# Nanobody design against acyl carrier protein

The target was acyl carrier protein from Eubacteriales.

Target sequence: MILAKIKKIVDQQFIYEGELNERTKVIDDLGADSLDIPVMVNAIEDEFAIAISNEELFKIRTIGDLMNIIQDKIPEGMNYGKC

Starting nanobody, numbered sequentially along the chain: EVQLVESGGGLVQPGGSLRLSCAASGFTISDYSMSWVRQAPGKGLEWIGRIRRGDRINYNPSLKSLVTISRDNSKNTLYLQMNSLRAEDTATYYCARSEPLTEDWYYELAYAPVYWGQGTTVTVSS

Predicted starting complex, target first:
Amino acid sequence: MILAKIKKIVDQQFIYEGELNERTKVIDDLGADSLDIPVMVNAIEDEFAIAISNEELFKIRTIGDLMNIIQDKIPEGMNYGKC
Amino acid sequence: EVQLVESGGGLVQPGGSLRLSCAASGFTISDYSMSWVRQAPGKGLEWIGRIRRGDRINYNPSLKSLVTISRDNSKNTLYLQMNSLRAEDTATYYCARSEPLTEDWYYELAYAPVYWGQGTTVTVSS
């Protein structure tokens, strides 16, 4: 599942309260600063073997936004959630 | 002019220890969030940890037992102490100054950039 893989990455980089879900705000809920954004994005690109453009990156407000970008870029039928 | 200069890298044996320094100029390090990040050859960036304005320190949980971040405000210098080094710790280590963001962070990121040092290379020979 895309969210589970994102959660592993987020847990290695952020200290936050509450449940991580698609409504979680990257700035307001995770407290991301200007360094956190490129580090998190690089980890996402590596995990899913994708490239996220600056145009796409700047539209992200929530984890749900990130999930949508990932889903649009991964191959159809890819099994991303077995573990 | 904001400058960050890392030093203290080099060749170290497995199990060894090393302290890296990040000398800052053009700003007072106690006024900002400062971070250590590393990049192993052929790999992406890996966040090590951050020290905030209130001296709260956060670490990557995977590295927490191996590293200690500190700063000496009288020398305007950030430190990274690394212990029990392993071959996988071979990387270029960077210090960085970052800025808080708001919901319009794409605009803020363009006008409030991360300042990076040049990096200092640590090689752990196995």
């Amino acid at each position: 599942m895309i969210l589970a893989k994102i959660k592993k990455i987020v847990d290695q980089q952020f200290i936050y309260e509450g449940e991580l879900n698609e409504r979680t705000k990257v700035i307001d809920d995770l407290g991301a600063d200007s360094l956190d954004i490129p580090v998190m994005v690089n980890a996402i690109e590596d995990e899913f073997a994708i490239a996220i453009s600056n145009e796409e990156l700047f539209k992200i407000r929530t984890i749900g936004d990130l999930m949508n970008i990932i889903q649009d870029k991964i191959p159809e039928g890819m099994n991303y959630g077995k573990c | 002019e904001v400058q960050l200069v890392e030093s203290g890298g080099g060749l170290v044996q497995p199990g060894g220890s090393l302290r890296l320094s990040c000398a800052a100029s053009g700003f007072t390090i106690s006024d900002y969030s400062m971070s250590w990040v590393r990049q192993a050859p052929g790999k992406g960036l890996e966040w090590i940890g951050r020290i905030r304005r209130g001296d709260r320190i956060n670490y990557n949980p995977s590295l927490k037992s191996l590293v200690t971040i500190s700063r000496d405000n009288s020398k305007n210098t950030l430190y990274l102490q690394m212990n029990s080094l392993r071959a996988e710790d071979t990387a270029t280590y960077y210090c960085a100054r970052s800025e808080p963001l708001t919901e319009d962070w794409y605009y803020e990121l363009a006008y409030a950039p991360v300042y990076w040092g040049q990096g200092t290379t640590v090689t752990v020979s196995s």

All structures and binding outcomes described here were computed, and none was measured.

1. The first trial combined Ala110Val and Ala112Leu in the binder's CDR3, and the variant was predicted to bind better. Ala112 had only grazed target Ser34, whereas leucine reached the target's Ile37, Pro38 and Phe58. Val110 added a faint touch on that phenylalanine. Nearby, binder Tyr106 gained contact with target Ile27 and a hydrogen bond to the target's Leu57 backbone, while binder Trp105 lost some packing. Covering more hydrophobic surface probably helped, though neither swap was tested alone. This design became the template, the running best on which further swaps were made.

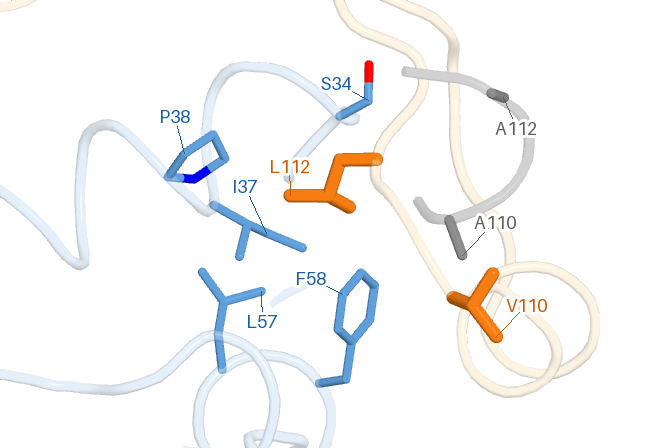
Ala112Leu and Ala110Val near target Ser34, Ile37, Pro38 and Phe58, with the old binder laid onto the new pose, old side chains in gray, new ones in orange and target residues in blue. The close-ups each come from a single predicted structure, whose polar contacts are dashed; the discussion ignores those that don't recur across predictions.

2. With Leu101Phe and Tyr107Trp in CDR3, predicted binding was weaker. In the template, Leu101 nestled against target Ile27, Asp33 and Ser34, and Tyr107 lay against target Arg61. The variant could not be placed reliably on the target, so its contacts were unknown. Either larger side chain may have been hard to accommodate, and both swaps were dropped.

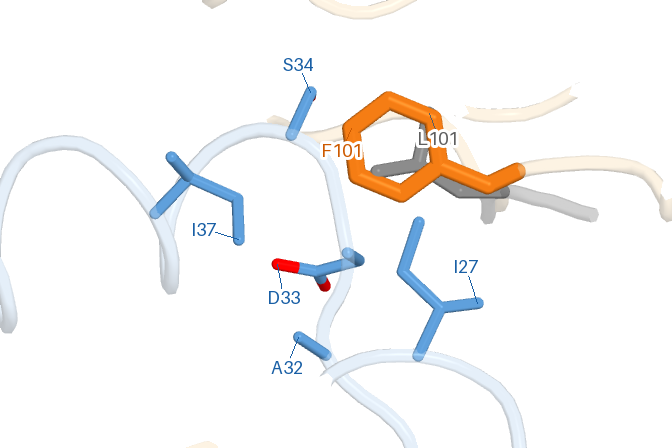
Leu101Phe among target Ile27, Ala32, Asp33, Ser34 and Ile37.

3. Glu108Ser and Val110Gly, also in CDR3, left predicted binding about the same. Position 108 had no lasting target contact with either side chain, and glycine at 110 skimmed target Phe58 much as valine had. This suggested that the valine side chain contributed little. The template was unchanged.

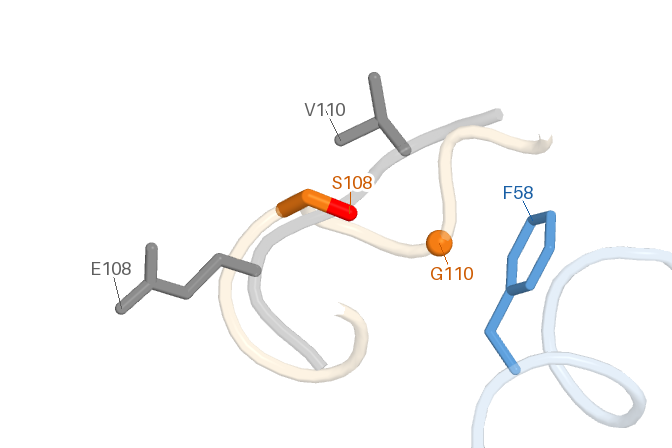
Val110Gly and Glu108Ser near target Phe58.

4. The CDR3 swap Glu99Gln brought a predicted loss. Glu99 had hydrogen-bonded to target Ser34 through its backbone, and the glutamine variant gave no dependable model of the complex. Glutamine has the same backbone atoms, so those contacts did not explain the result. The negative charge may have helped to hold the loop in shape. Glu99 stayed.

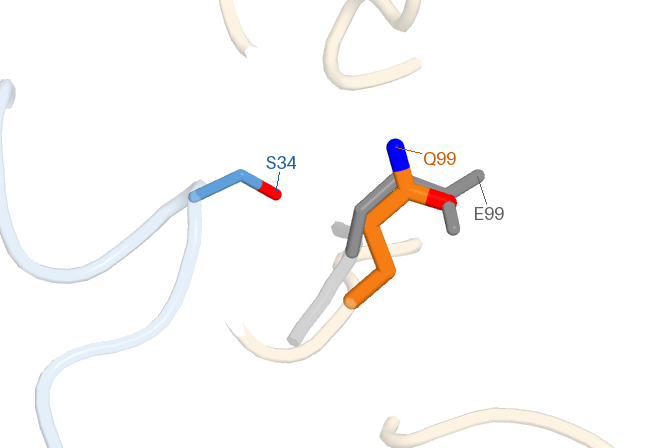
Glu99Gln beside target Ser34.

5. A variant carrying Ser35Thr in CDR1 with Leu101Glu and Leu109Ile in CDR3 was predicted to bind far worse. Binder Ser35 had lightly touched target Leu35, Leu109 had rested on target Phe58, and Leu101 had sat against target Ile27, Asp33 and Ser34. No trustworthy pose emerged after the swaps. A carboxylate at 101 could have sacrificed hydrophobic packing and repelled target Asp33, but the trial did not separate the three changes. None was kept.

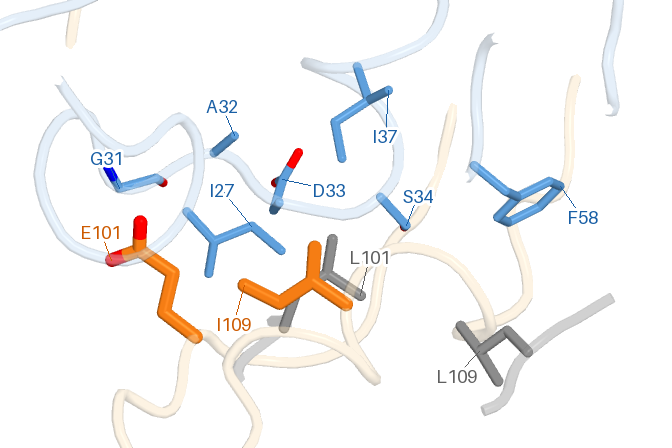
Leu101Glu and Leu109Ile, with the variant laid onto the earlier design's pose, near target Ile27, Asp33, Ser34, Ile37 and Phe58.

6. Glu108Ser alone made no appreciable difference to predicted binding. Glutamate had made no persistent contact, and serine only brushed target Phe58. Binder Tyr106 moved its hydrogen bond from the backbone of target Leu57 to that of Ile60, and target Phe58 gained binder Trp105 as a partner while losing Leu112. These exchanges appeared to balance out, and the template stood.

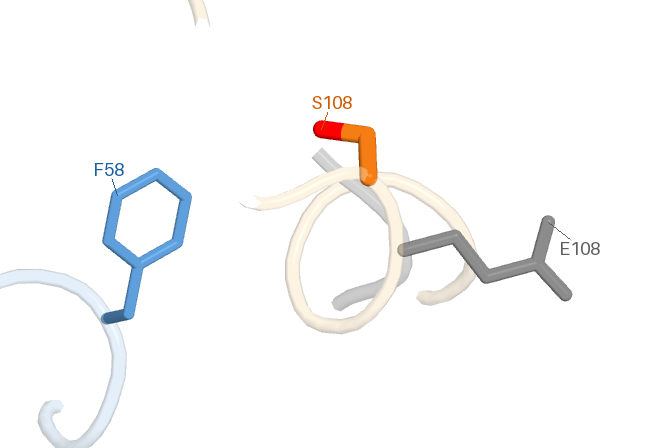
Glu108Ser near target Phe58.

7. After Tyr107Glu, the binder was predicted to bind about as well as the template. Tyrosine had leaned on target Arg61, while glutamate found no stable partner. Binder Tyr106 lost its contacts with target Ile27, Leu57 and Phe58, but binder Trp105 reached Ile27, and new hydrogen bonds formed to the target backbone at Gln12 and Asp28. The ring at 107 seemed dispensable, although the swap was not adopted in this trial.

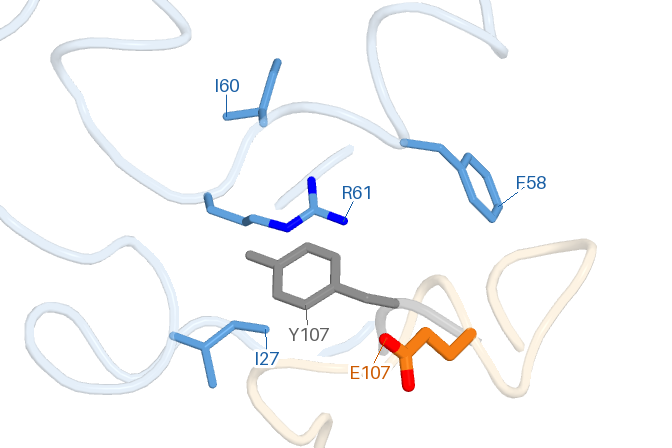
Tyr107Glu with target Ile27, Phe58, Ile60 and Arg61.

8. Leu101Thr produced a large predicted loss. Leucine had fitted against target Ile27, Asp33 and Ser34, and with threonine the complex could no longer be modelled with confidence. As a single swap, this showed that position 101 mattered in its own right. Threonine is shorter, more polar and branched nearer the backbone, so it probably could not fill the same space. Leucine was retained.

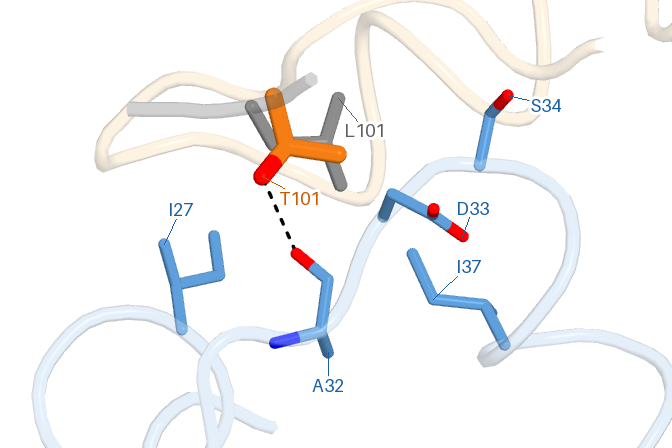
Leu101Thr among target Ile27, Ala32, Asp33, Ser34 and Ile37.

9. When Leu101Trp, Tyr106Met and Pro113His were combined in CDR3, predicted binding was far weaker. Besides replacing the leucine next to target Ile27, the trial removed a tyrosine that touched target Ile27, Ile37 and Phe58 and hydrogen-bonded to the Leu57 backbone. Pro113 had lain against target Ser34 and bonded to it through the binder backbone. The variant had no reliable pose and was discarded. No single swap could be blamed, but every replacement of Leu101 had accompanied a loss, consistent with a site suited to leucine's size, shape and hydrophobicity.

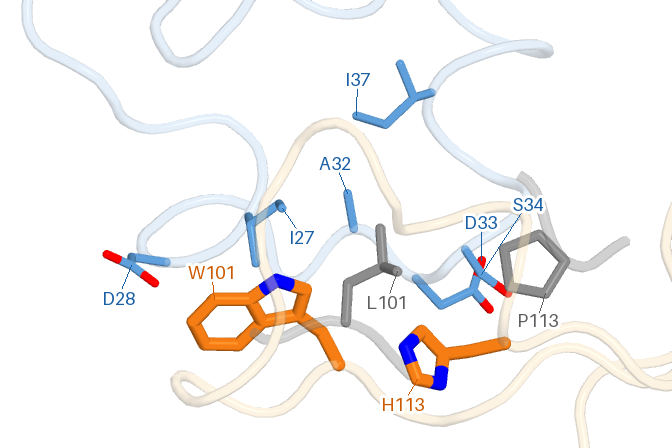
Leu101Trp and Pro113His near target Ile27, Asp28, Asp33, Ser34 and Ile37.

10. Tyr111Pro in CDR3 gave a predicted gain. Tyrosine had made only glancing contact with target Phe58, and proline had no regular contact at all. Binder Trp105, however, settled against target Ile37, Leu57 and Phe58, while binder Tyr106 lost its hydrogen bond to Leu57 and Leu112 left Phe58. Proline restricts the backbone, so it may have favored a loop shape that presented the tryptophan better. The variant became the template.

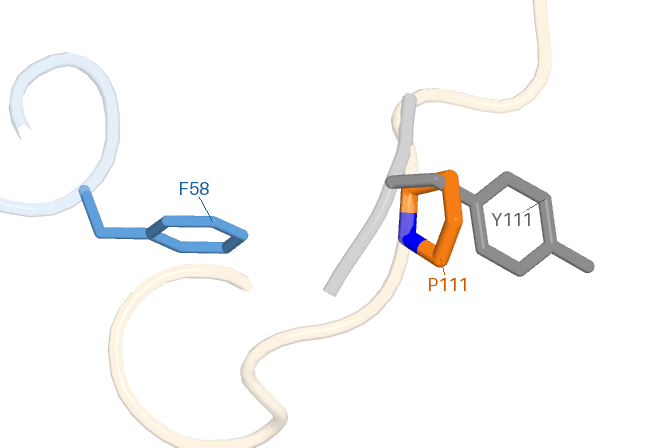
Tyr111Pro near target Phe58.

11. With Arg50Asn in CDR2, the design was predicted to bind worse. Arginine had formed salt bridges with target Asp33 and Asp36, whereas the short, neutral asparagine scarcely reached Asp36. Binder Arg52 picked up a salt bridge to that aspartate, but the binder framework lost contacts with target Leu35 and Asn42. The acidic pair seemed best served by a long, positive side chain at 50, and Arg50 was kept.

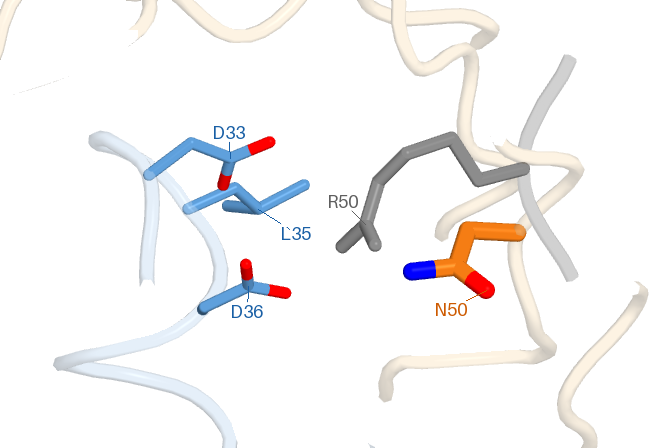
Arg50Asn facing target Asp33, Leu35 and Asp36.

12. Asn58Asp in CDR2 made predicted binding stronger. Both side chains rested against target Ile15, and the only new contact was between binder framework Trp116 and target Val39. The contacts did not make clear why a negative charge helped here. Asp58 was carried into the template.

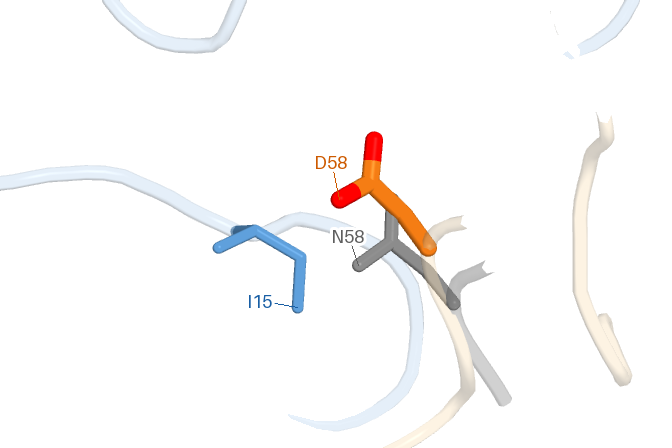
Asn58Asp beside target Ile15.

13. Asp55Gly, also in CDR2, was about neutral for predicted binding. Neither residue engaged the target steadily, which fitted a position outside the interface. The template kept Asp55.

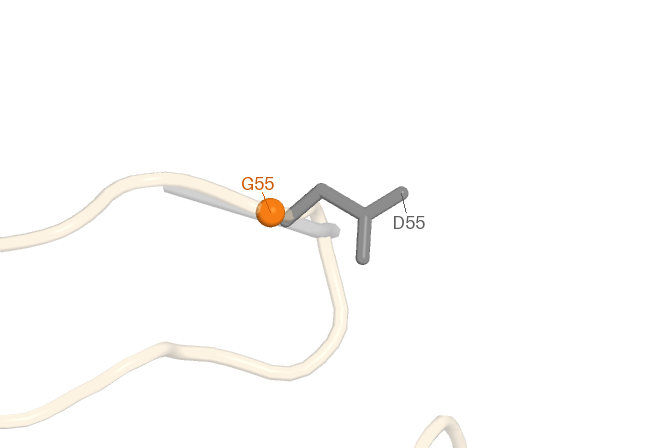
Asp55Gly, with no target residue close enough to be drawn.

14. Together, Tyr107Glu, Glu108Ser and Pro113Val yielded a predicted gain. Glu107 replaced tyrosine's hydrogen bond to target Arg61 with a salt bridge, and position 108 remained without a steady partner. Val113 preserved the backbone hydrogen bond to target Ser34, though not proline's packing there. Binder Glu103 gained a hydrogen bond to the target's Asp28 backbone, and binder Ala96 lost touch with target Leu35. The first two swaps had each been neutral on an earlier template, so the benefit could have come from Val113, from the combination, or from a changed loop that now let Glu107 reach the arginine. All three entered the template.

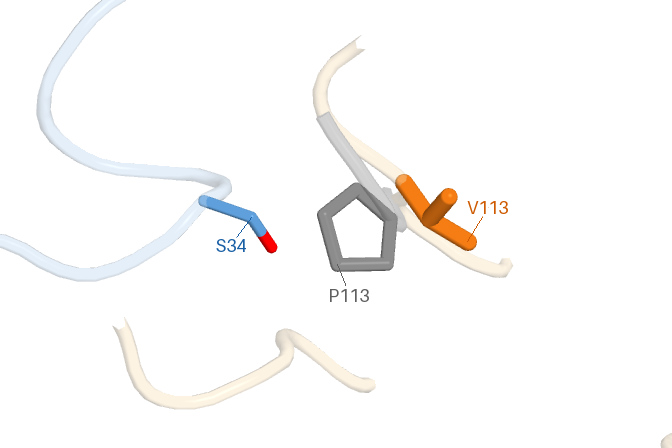
Pro113Val beside target Ser34.

15. Asp58Ser paired with Tyr106Asn was predicted to bind far worse. Serine lost the contact with target Ile15. Tyr106 had spanned target Ile27, Phe58, Ile60 and Arg61 and hydrogen-bonded to the Ile60 backbone, while asparagine engaged only target Phe58, through packing and a bond to its backbone. Binder Leu101 and Leu112 also came away from target Ile37 and Pro38, respectively. Losing the broad aromatic surface was a plausible cause, although the swap at 58 could have contributed. Neither was retained.

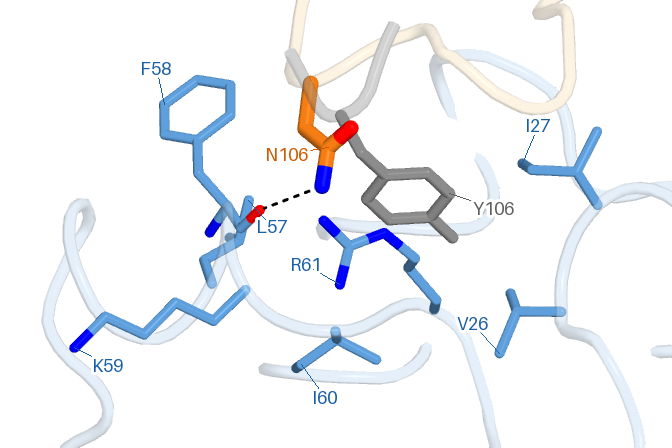
Tyr106Asn with target Ile27, Leu57, Phe58, Ile60 and Arg61.

16. Following Ile29Leu in CDR1, predicted binding was essentially unchanged. Neither isomer made sustained contact with the target, so this conservative swap probably had little to act on. The template stayed as it was.

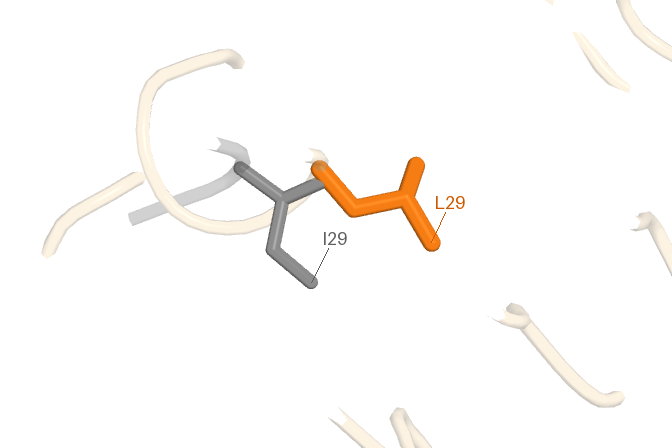
Ile29Leu, with no target residue near enough to be shown.

17. The CDR3 swap Glu103Tyr led to a large predicted loss. Despite lying close to the like charge of target Asp28, glutamate had touched that residue, hydrogen-bonded to its backbone and formed a salt bridge with target Arg61. Tyrosine merely lay against the arginine. The salt bridges from binder Glu107 to target Arg61 and from binder Arg50 to target Asp33 also disappeared. The polar contacts of Glu103 apparently outweighed any repulsion, and it was kept.

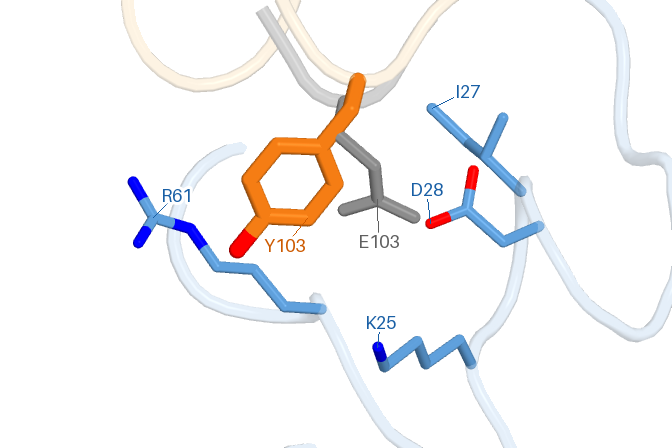
Glu103Tyr near target Lys25, Ile27, Asp28 and Arg61.

The best design overall was the template from trial 14, which had a confidently modelled interface and was predicted to bind far better than the starting nanobody. It carried Asn58Asp, Tyr107Glu, Glu108Ser, Ala110Val, Tyr111Pro, Ala112Leu and Pro113Val.

Final sequence: EVQLVESGGGLVQPGGSLRLSCAASGFTISDYSMSWVRQAPGKGLEWIGRIRRGDRIDYNPSLKSLVTISRDNSKNTLYLQMNSLRAEDTATYYCARSEPLTEDWYESLVPLVVYWGQGTTVTVSS

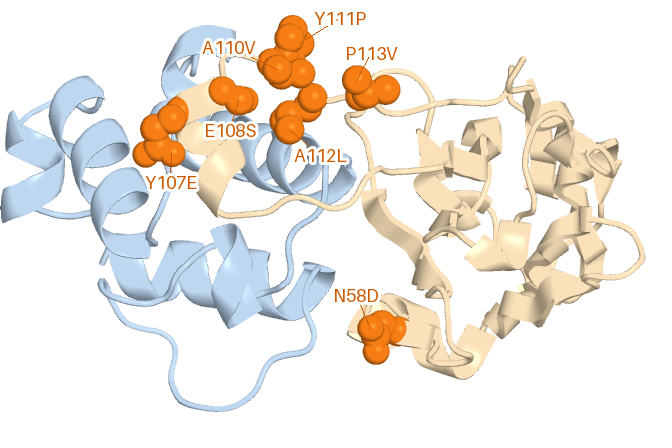
The whole final complex, with the target in pale blue, the binder in pale orange and the side chains that differ from the start as orange spheres.

For this target, the predictions favored a CDR3 that covered the hydrophobic surface formed by target Ile27, Ile37, Pro38, Leu57 and Phe58, using leucines at binder positions 101 and 112 and large aromatics at 105 and 106. They also favored complementary charges, with binder Arg50 facing target Asp33 and Asp36, and binder Glu103, joined by Glu107, facing target Arg61. In the final model, the binder backbone at 99 and 113 hydrogen-bonded to target Ser34, and binder Val37, Val114 and Trp116, which were never varied, surrounded target Leu35. Proline at binder position 111 and aspartate at 58 each improved predicted binding without adding a direct contact, while positions 29, 55, 108 and 110 tolerated the swaps tried. The changes to avoid, by these predictions, were replacing the binder's Leu101, removing the charge at 50, 99 or 103 and, less certainly, giving up the aromatic ring at 106.